Target, a RelE/ParE family toxin of a type II toxin-antitoxin system from Verrucomicrobiota: MREIVFYESDLGNKPVEEFLDNLDPAPRAKVVRTLELLRAQHIVPSKFWQKLSGTNLWELRVEYAGNIYRLLAATAKGNRVILVHGFQKKSQKTPRQDMEIAEQRQKGYLQTHGYL

Starting antibody Fv, numbered sequentially along each chain: VH: QVQLQQSDAELVKPGASVKISCKASGYTLKSQHIHWAKQKPEQGLEWIGYINLKTGNSKYNEKFKGKATLTADKSSSTAYMQLNSLTSEDSAVYFCKRQREPHWGQGTTLTVSS VL: DIQMTQSPASLSVSVGETVTITCRASENINEELAWYQQKQGKSPQLLVYAADNLADGVPSRFSGSGSGTQYSLKINSLQSEDFGSYYCQHAVILPHTFGGGTRLEIK

Modelled complex:
């Protein structure tokens, strides 16, 4: 259904893969299982997958053992979901700094991949 | 080892055009983007733009729109940069480089002399 | 456009000294920064990519660091082959601007 793409920068930086690799195995496994739900299911509950108001970004939310893990994504043609930023913060609202990182990566990605 | 081989130095008159080539060879990673940069004597580097060797898509630094035209020959893995309406300000060394694992070409010296 | 301010513009040092070169970006570049070395008459060569990753074959006396808008290249125990010019370049969005360069000379 959806194609999950991990952002890679023009210089080869892979920040979301690095974020996942730095998680302990159990929360990482839950994030991976939740990504598989996002990939495979037409309808994903809004508690896991929401568009962020006032942006062109979506957020995947994963709870494990009282921690919240978040992946910010851009959507694109062909049902692609491009994961641009991963972070772990307890705030319910996505911090502005994390939003700005994701938006800049989205812009840079589109500029050099010729997608538009 | 990947190599970027650039065409030979050029000596040209003001008002002319020149076309500089950059041929990619060696084993290929999935990087398809070739970037171009300008370096005047005793000065720094300026980014000109890029071209995707497979699609021909290009983007330019605003300063070089109208001056530079980037093209590609997909079958020979060669990028080209044409510089138009040459003046002495265009005298410089021009480099191509790969986007990923950036390797630089050896440079092409352009001298614009009346 | 993102402006890259590189300092110092030139530096005269002796073999064995430790050198730090800095680049400041006019806005966040998310560690999308490369460092290049250029010896006179030669093309630039990659030293560091993505702020802190050493390129293959680069000696460990070189290191990159930084985040946000502030980045540094450090050379420990400088060797005679390290003299030349150094440039930073960001690659976060277009245009991919360069810093003004640092000329590293033998004292």
């Amino acid at each position: 259904m959806r194609e999950i793409v991990f952002y890679e920068s023009d210089l080869g930086n892979k920040p979301v893969e690095e974020f996942l690799d730095n998680l302990d195995p159990a929360p990482r496994a839950k994030v991976v299982r939740t990504l598989e739900l996002l990939r495979a299911q037409h309808i994903v509950p809004s508690k896991f997958w929401q568009k962020l108001s006032g942006t062109n970004l979506w957020e995947l939310r994963v709870e494990y053992a009282g921690n919240i893990y978040r992946l910010l994504a851009a959507t694109a043609k062909g049902n692609r979901v491009i994961l641009v930023h991963g972070f772990q913060k307890k705030s319910q609202k996505t911090p502005r700094q994390d939003m700005e990182i994701a938006e800049q990566r989205q812009k840079g990605y589109l500029q050099t991949h010729g997608y538009l | 080892q990947v190599q970027l081989q650039q065409s030979d130095a050029e000596l040209v008159k003001p008002g002319a055009s020149v076309k500089i080539s950059c041929k990619a060879s060696g084993y290929t990673l999935k990087s398809q983007h070739i970037h171009w940069a300008k370096q005047k004597p005793e000065q720094g580097l300026e980014w000109i733009g890029y071209i995707n060797l497979k699609t021909g898509n290009s983007k330019y630094n605003e300063k070089f729109k109208g001056k530079a035209t980037l093209t590609a020959d997909k079958s020979s893995s060669t990028a080209y940069m044409q510089l138009n309406s040459l003046t002495s300000e265009d005298s410089a060394v021009y480099f191509c480089k790969r986007q990923r694992e950036p390797h630089w070409g050896q440079g092409t010296t352009l001298t614009v002399s009346s | 456009d993102i402006q890259m301010t590189q300092s110092p513009a030139s530096l005269s040092v002796s073999v064995g000294e430790t050198v730090t070169i800095t680049c400041r970006a006019s806005e966040n570049i998310n560690e999308e920064l490369a460092w290049y070395q250029q010896k006179q008459g030669k093309s630039p060569q990659l030293l560091v990519y993505a702020a802190d990753n050493l390129a293959d074959g680069v000696p460990s006396r070189f290191s990159g660091s930084g985040s946000g808008t502030q980045y540094s290249l450090k050379i420990n125990s400088l060797q005679s082959e390290d003299f030349g010019s150094y440039y930073c370049q960001h690659a976060v969005i277009l245009p991919h601007t360069f810093g003004g360069g640092t000329r590293l000379e033998i004292k």

All structures and shifts in binding described here come from computation, and none has been checked by measurement.

## Round 1: VL Ile93Val

VL Ile93, in CDR-L3, rests against target Lys107. With valine there, predicted binding is essentially unchanged, and the starting design remains the parent. Valine keeps the contact, so the extra methyl group seems dispensable.

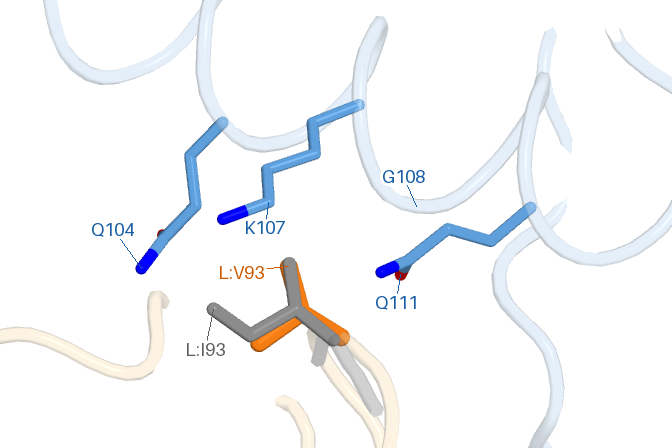
VL Ile93Val, with the old side chain gray, the new one orange, and target residues including Lys107 blue. These views use one predicted model apiece and draw its polar contacts as dashes; a bond that most other predictions lack is treated as absent in the text.

## Round 2: VL Ile29Met/Ile93Val/Leu94Tyr

VL Ile29 grazes target Gln104, VL Ile93 meets Lys107, and VL Leu94 lies against Gln111 while hydrogen-bonding to it through its own backbone. Predicted affinity is far lower. No reliable pose emerges, and this round cannot apportion the loss.

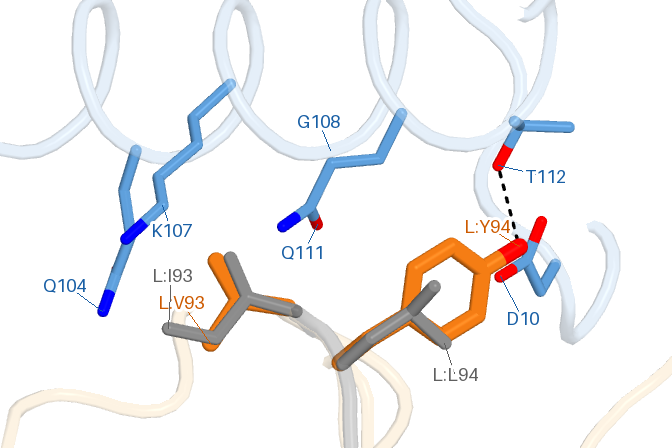
VL Ile93Val/Leu94Tyr near target Lys107, Gln111 and Thr112.

## Round 3: VL Leu94Tyr

The leucine beside target Gln111 now changes alone. Predicted binding is much weaker, with no dependable pose. This change could account for the previous loss by itself, perhaps because the ring is too bulky.

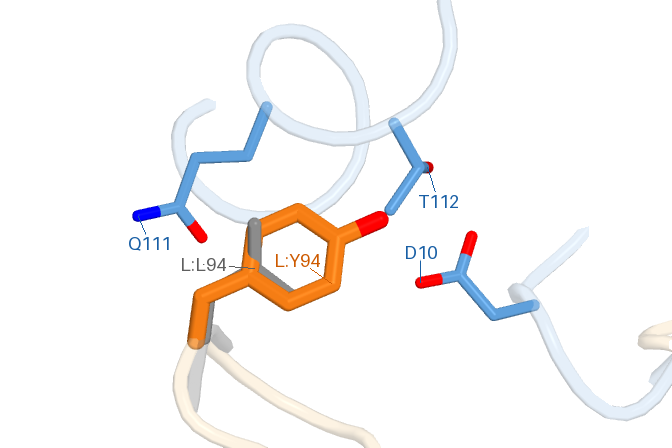
VL Leu94Tyr overlaid on the parent's pose, near target Asp10, Gln111 and Thr112.

## Round 4: VL Glu32Asp

VL Glu32, in CDR-L1, touches and hydrogen-bonds to target Ser9. Shortening it gives stronger predicted binding and a new parent. Aspartate keeps the bond, VH Gln99 gains one to target Asp10, and VH Arg100 leaves target Gly12. The shorter acid may let this target loop settle better.

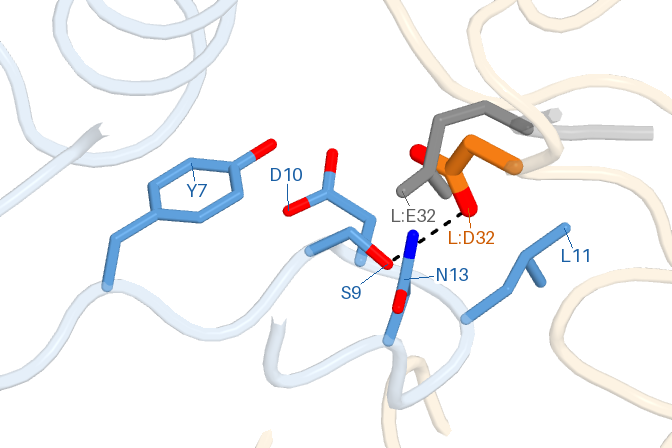
VL Glu32Asp beside target Ser9, Asp10 and Asn13.

## Round 5: VL Ile93Val

The isoleucine on target Lys107 is trimmed again, now alongside VL Asp32. Predicted affinity is higher, and valine is carried forward. The contact is the same and does not explain the gain, which appears to depend on the background.

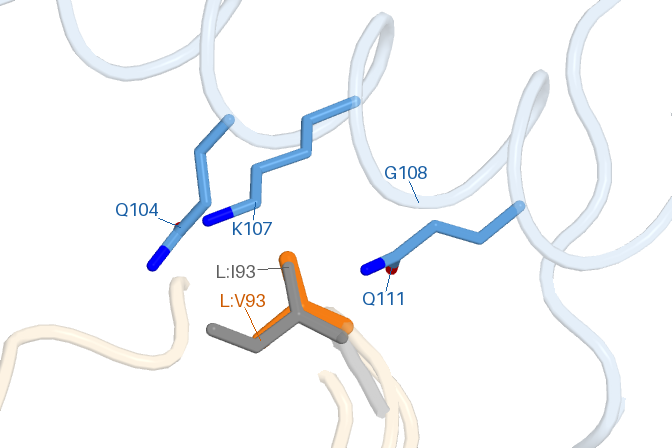
VL Ile93Val near target Gln104, Lys107 and Gly108.

## Round 6: VL Tyr49Trp

Framework residue VL Tyr49 brushes target Leu11 and Gly12. Predicted binding is weaker with tryptophan, so tyrosine stays. The larger ring sits more fully on Gly12 and may crowd the loop.

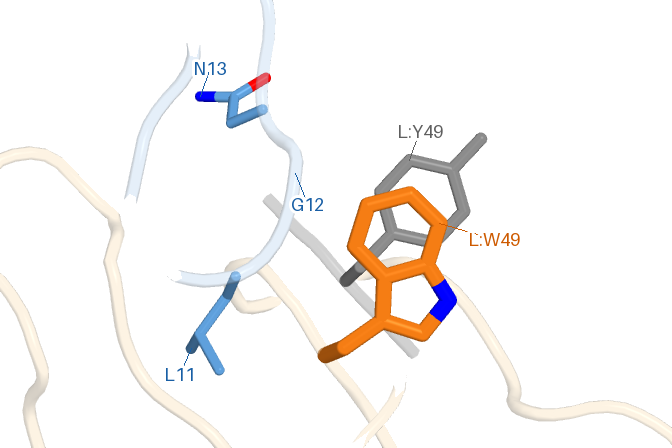
VL Tyr49Trp beside target Leu11, Gly12 and Asn13.

## Round 7: VH Tyr50Arg

VH Tyr50, in CDR-H2, hydrogen-bonds to the target's Gln111 backbone and leans on Thr112. The change brings far lower predicted affinity. Arginine keeps both contacts and adds a bond to Thr112, so the contacts leave the loss unexplained. Confining a flexible, charged side chain here may be costly.

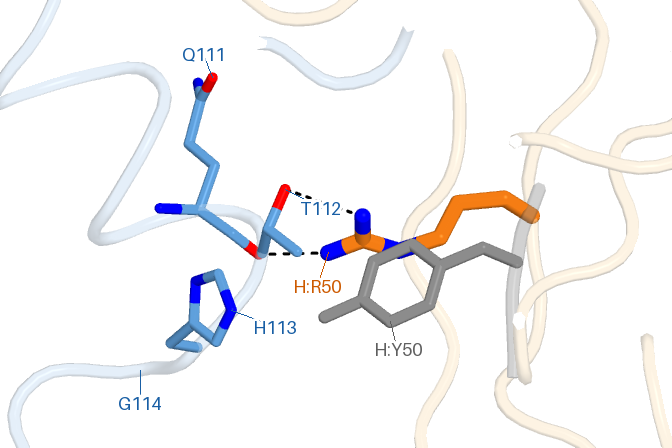
VH Tyr50Arg beside target Gln111 and Thr112.

## Round 8: VL Leu94Gly

This change removes the side chain lying against target Gln111. Predicted binding is far weaker, and the pose is uncertain. With tyrosine also disfavored, leucine probably supplies the size that fits, while glycine may also loosen the backbone.

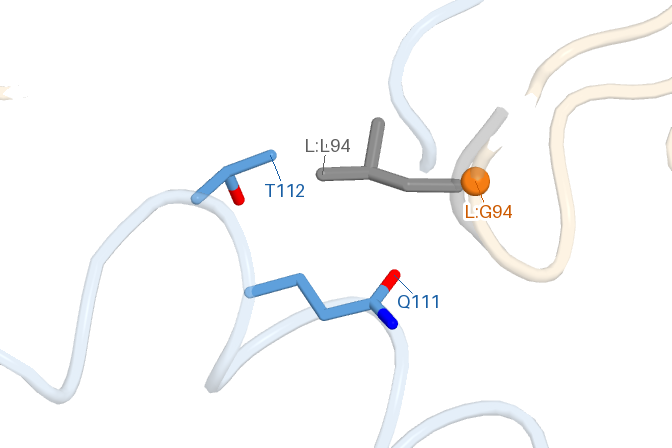
VL Leu94Gly near target Gln111 and Thr112.

## Round 9: VH Pro102Thr and VL Ile29Ser/Gln89Thr

VH Pro102 has no lasting target contact, while VL Ile29 and Gln89 skim target Gln104 and Leu11, respectively. Predicted affinity comes out lower, and the parent stands. The new residues engage as little as the old, though VH Lys59 reaches target Gln111 and VH Arg100 bonds to the target's Glu8 backbone. The cost may lie in the antibody's own loop structure.

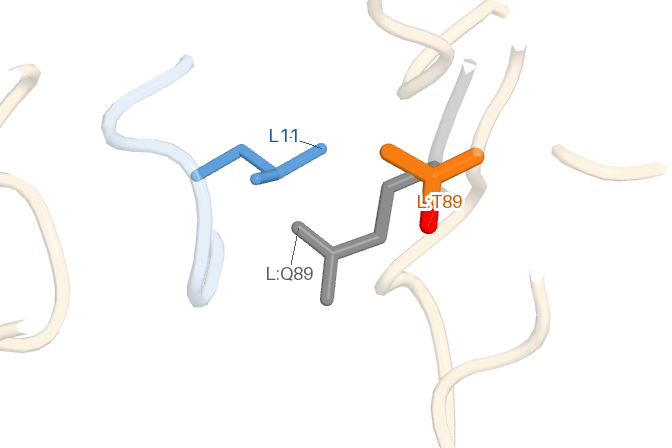
VL Gln89Thr beside target Leu11.

## Round 10: VL Asp32Ala

VL Asp32 hydrogen-bonds to target Ser9 and touches Asn13. Alanine makes predicted binding much weaker and leaves no trustworthy pose. Both acids tried here bond to Ser9 and alanine's side chain cannot, suggesting that this bond is an anchor.

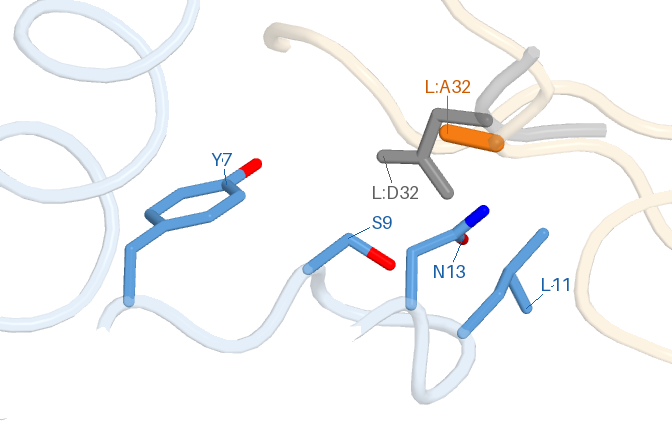
VL Asp32Ala near target Ser9 and Asn13.

## Round 11: VL Val92Phe

VL Val92 sits against Gln104 on the target helix. Predicted affinity is much lower with phenylalanine. The antibody cannot be placed reliably, possibly because there is no room for a ring against the helix.

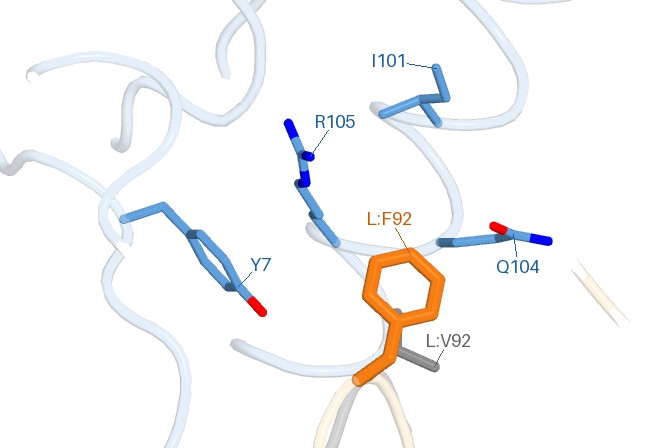
VL Val92Phe near target Ile101, Gln104 and Arg105.

## Round 12: VH Asn52His

VH Asn52, in CDR-H2, makes no consistent target contact. Histidine gives stronger predicted binding and joins the parent. Its ring meets target Tyr115 and Leu116, VH His33 and Asn57 also engage Tyr115, and His33 touches target His113. Recruiting the target's C-terminal tail likely explains the gain.

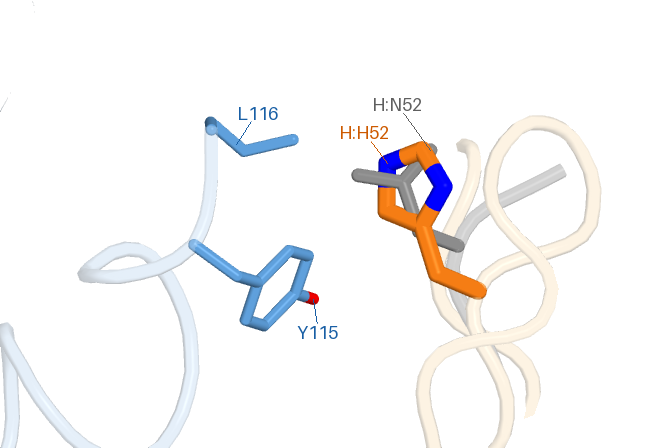
VH Asn52His beside target Tyr115 and Leu116.

## Round 13: VH His33Asn/Glu101Arg

VH His33 hydrogen-bonds to target Tyr115 and the Thr112 backbone and touches His113, whereas VH Glu101 has no stable target partner. Predicted affinity is higher, and both changes are kept.

Asn33 retains the Thr112 bond, and Arg101 stays out of steady contact. Target Asp10 trades a bond with VL His96 for one with VH His35. VH Tyr50 settles against target Gln111, and VH Asn57 leaves Tyr115. A better seat for Asp10 may help, as may the charge reversal, but neither change is isolated.

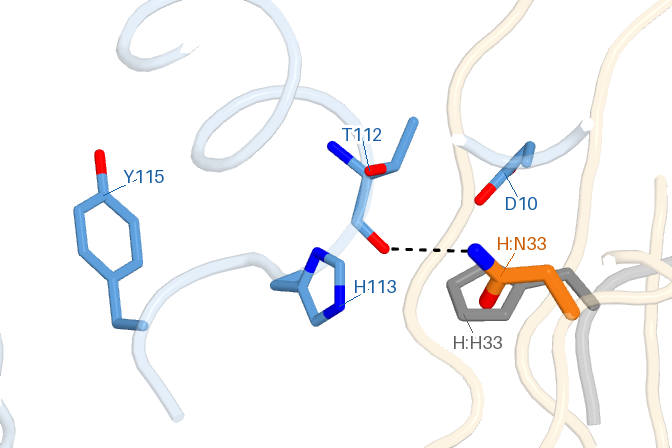
VH His33Asn among target Asp10, Thr112, His113 and Tyr115.

## Round 14: VH Gln99Phe/Arg100Gly

In CDR-H3, VH Gln99 touches target Asp10, while VH Arg100 forms a salt bridge with target Glu8 and a backbone-to-backbone bond with Asp10. Predicted binding holds about level, so the parent stays. Glycine preserves the backbone bond, and phenylalanine spreads over target Glu8, Ser9, Asp10 and His113. That broader packing may offset the lost salt bridge.

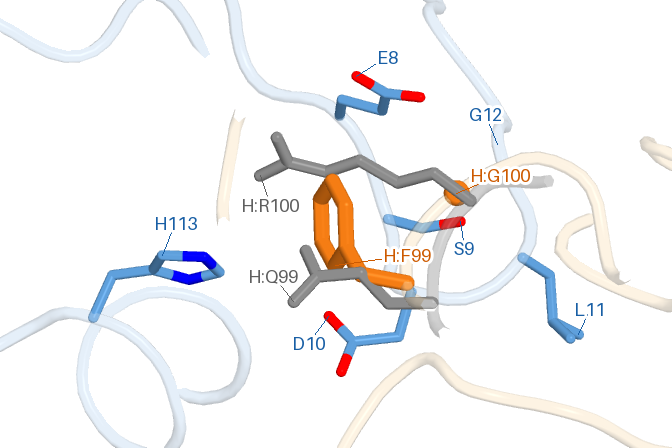
VH Gln99Phe/Arg100Gly near target Glu8, Ser9, Asp10 and His113.

## Round 15: VH Asn33Tyr

VH Asn33 bonds to the target's Thr112 backbone. Tyrosine yields lower predicted affinity and is dropped. It keeps that bond and adds one to Tyr115, but target Asp10 switches from VH His35 back to VL His96. Histidine at position 33 shows the same pattern, suggesting that a ring there hinders the His35 contact.

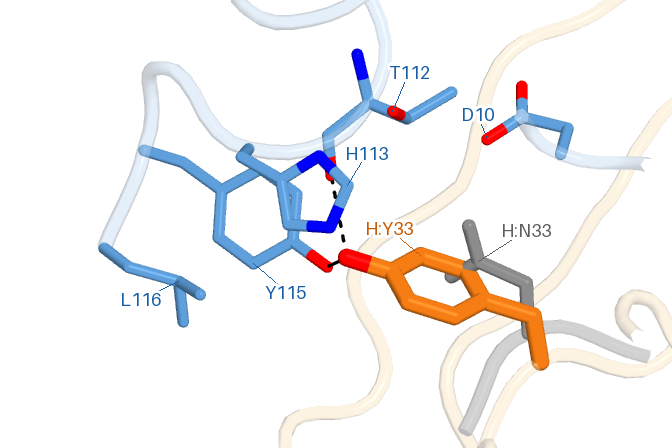
VH Asn33Tyr near target Asp10, Thr112 and Tyr115.

## Round 16: VH Arg100His and VL Ala34Val/Val92Asp

VH Arg100 holds target Glu8 and Asp10, while VL Ala34 and Val92 meet target Leu11 and Gln104, respectively. Predicted binding is far weaker, and no convincing pose is found. A lost salt bridge, crowding at Leu11 or a buried acid could each contribute.

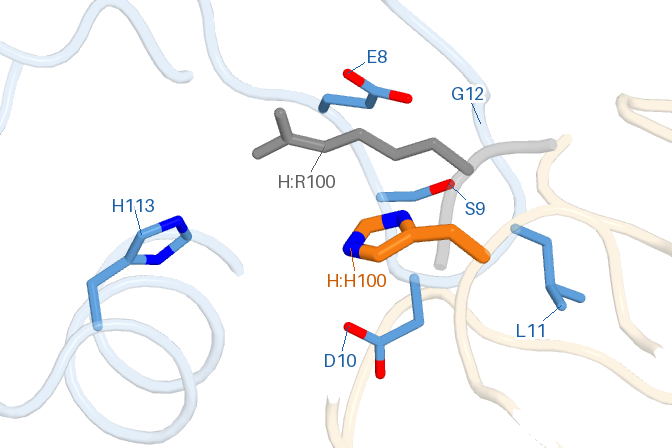
VH Arg100His near target Glu8 and Asp10.

## Round 17: VH Asn57Phe and VL Asn30Tyr/Asn53Lys

VH Asn57 grazes target Gly114, VL Asn30 touches target Ile101 and bonds to Gln104, and VL Asn53 lacks a steady target contact. Together the changes give higher predicted affinity, and all enter the parent.

Phe57 covers target Gly114 and Tyr115, Tyr30 lies along Ile101 and Gln104, and Lys53 forms a salt bridge with target Glu18. These gains seem to outweigh the lost hydrogen bonds to Gln104 and reduced packing by VL Ala34 and Val92, though their separate shares are unknown.

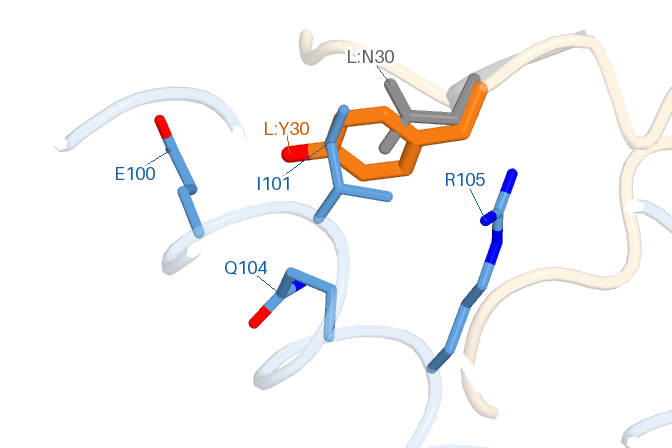
VL Asn30Tyr beside target Ile101 and Gln104.

## Round 18: VL Ala34Leu

VL Ala34 now only brushes target Leu11. With leucine, predicted binding is much weaker, so alanine stays. The new side chain presses on Leu11, but VH Asn33 and His35 lose their bonds to target Asp10. The added bulk probably displaces the target loop.

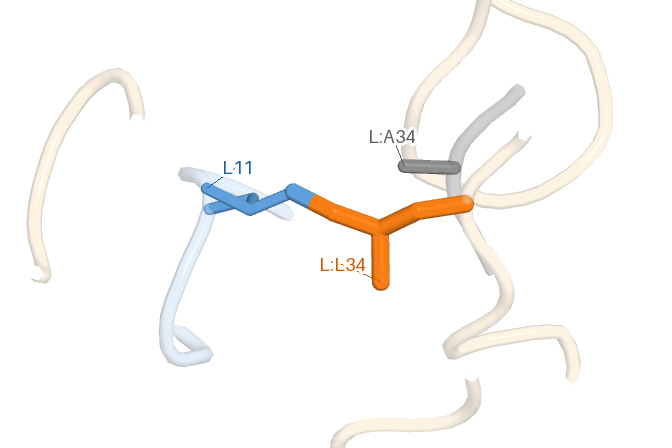
VL Ala34Leu beside target Leu11.

## Final design

The best design comes from round 17 and carries VH His33Asn/Asn52His/Asn57Phe/Glu101Arg and VL Asn30Tyr/Glu32Asp/Asn53Lys/Ile93Val. Its predicted affinity is far higher than the starting design's, and its interface is modelled with confidence.

Final sequence: VH: QVQLQQSDAELVKPGASVKISCKASGYTLKSQNIHWAKQKPEQGLEWIGYIHLKTGFSKYNEKFKGKATLTADKSSSTAYMQLNSLTSEDSAVYFCKRQRRPHWGQGTTLTVSS VL: DIQMTQSPASLSVSVGETVTITCRASENIYEDLAWYQQKQGKSPQLLVYAADKLADGVPSRFSGSGSGTQYSLKINSLQSEDFGSYYCQHAVVLPHTFGGGTRLEIK

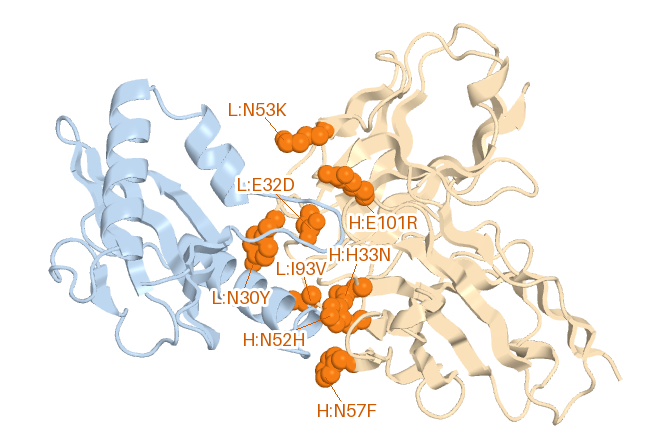
The final complex, with the target pale blue, the binder pale orange and the changed side chains as orange spheres.

## What the predictions favor

Around the target loop from Glu8 to Asn13, the predictions favor compact polar partners: VL Asp32 for Ser9, and VH Asn33 and His35 for Asp10. VL position 34 should stay small beside target Leu11. VH Arg100 and VL Lys53 pair with target Glu8 and Glu18, although the first can be traded for packing and the second is untested alone.

Along the target helix, they favor modest aliphatic side chains at VL Val92, Val93 and Leu94, flanked by VH Tyr50 and, less certainly, VL Tyr30. At the tail, they favor rings against target Tyr115, with clearer evidence for VH His52 than for Phe57.

They disfavor extra bulk at VL 34, 49, 92 and 94 or VH 33, arginine at VH 50, and stripping the side chains of VL Asp32 or Leu94. Added contacts are a poor trade when they disturb the hold on target Asp10.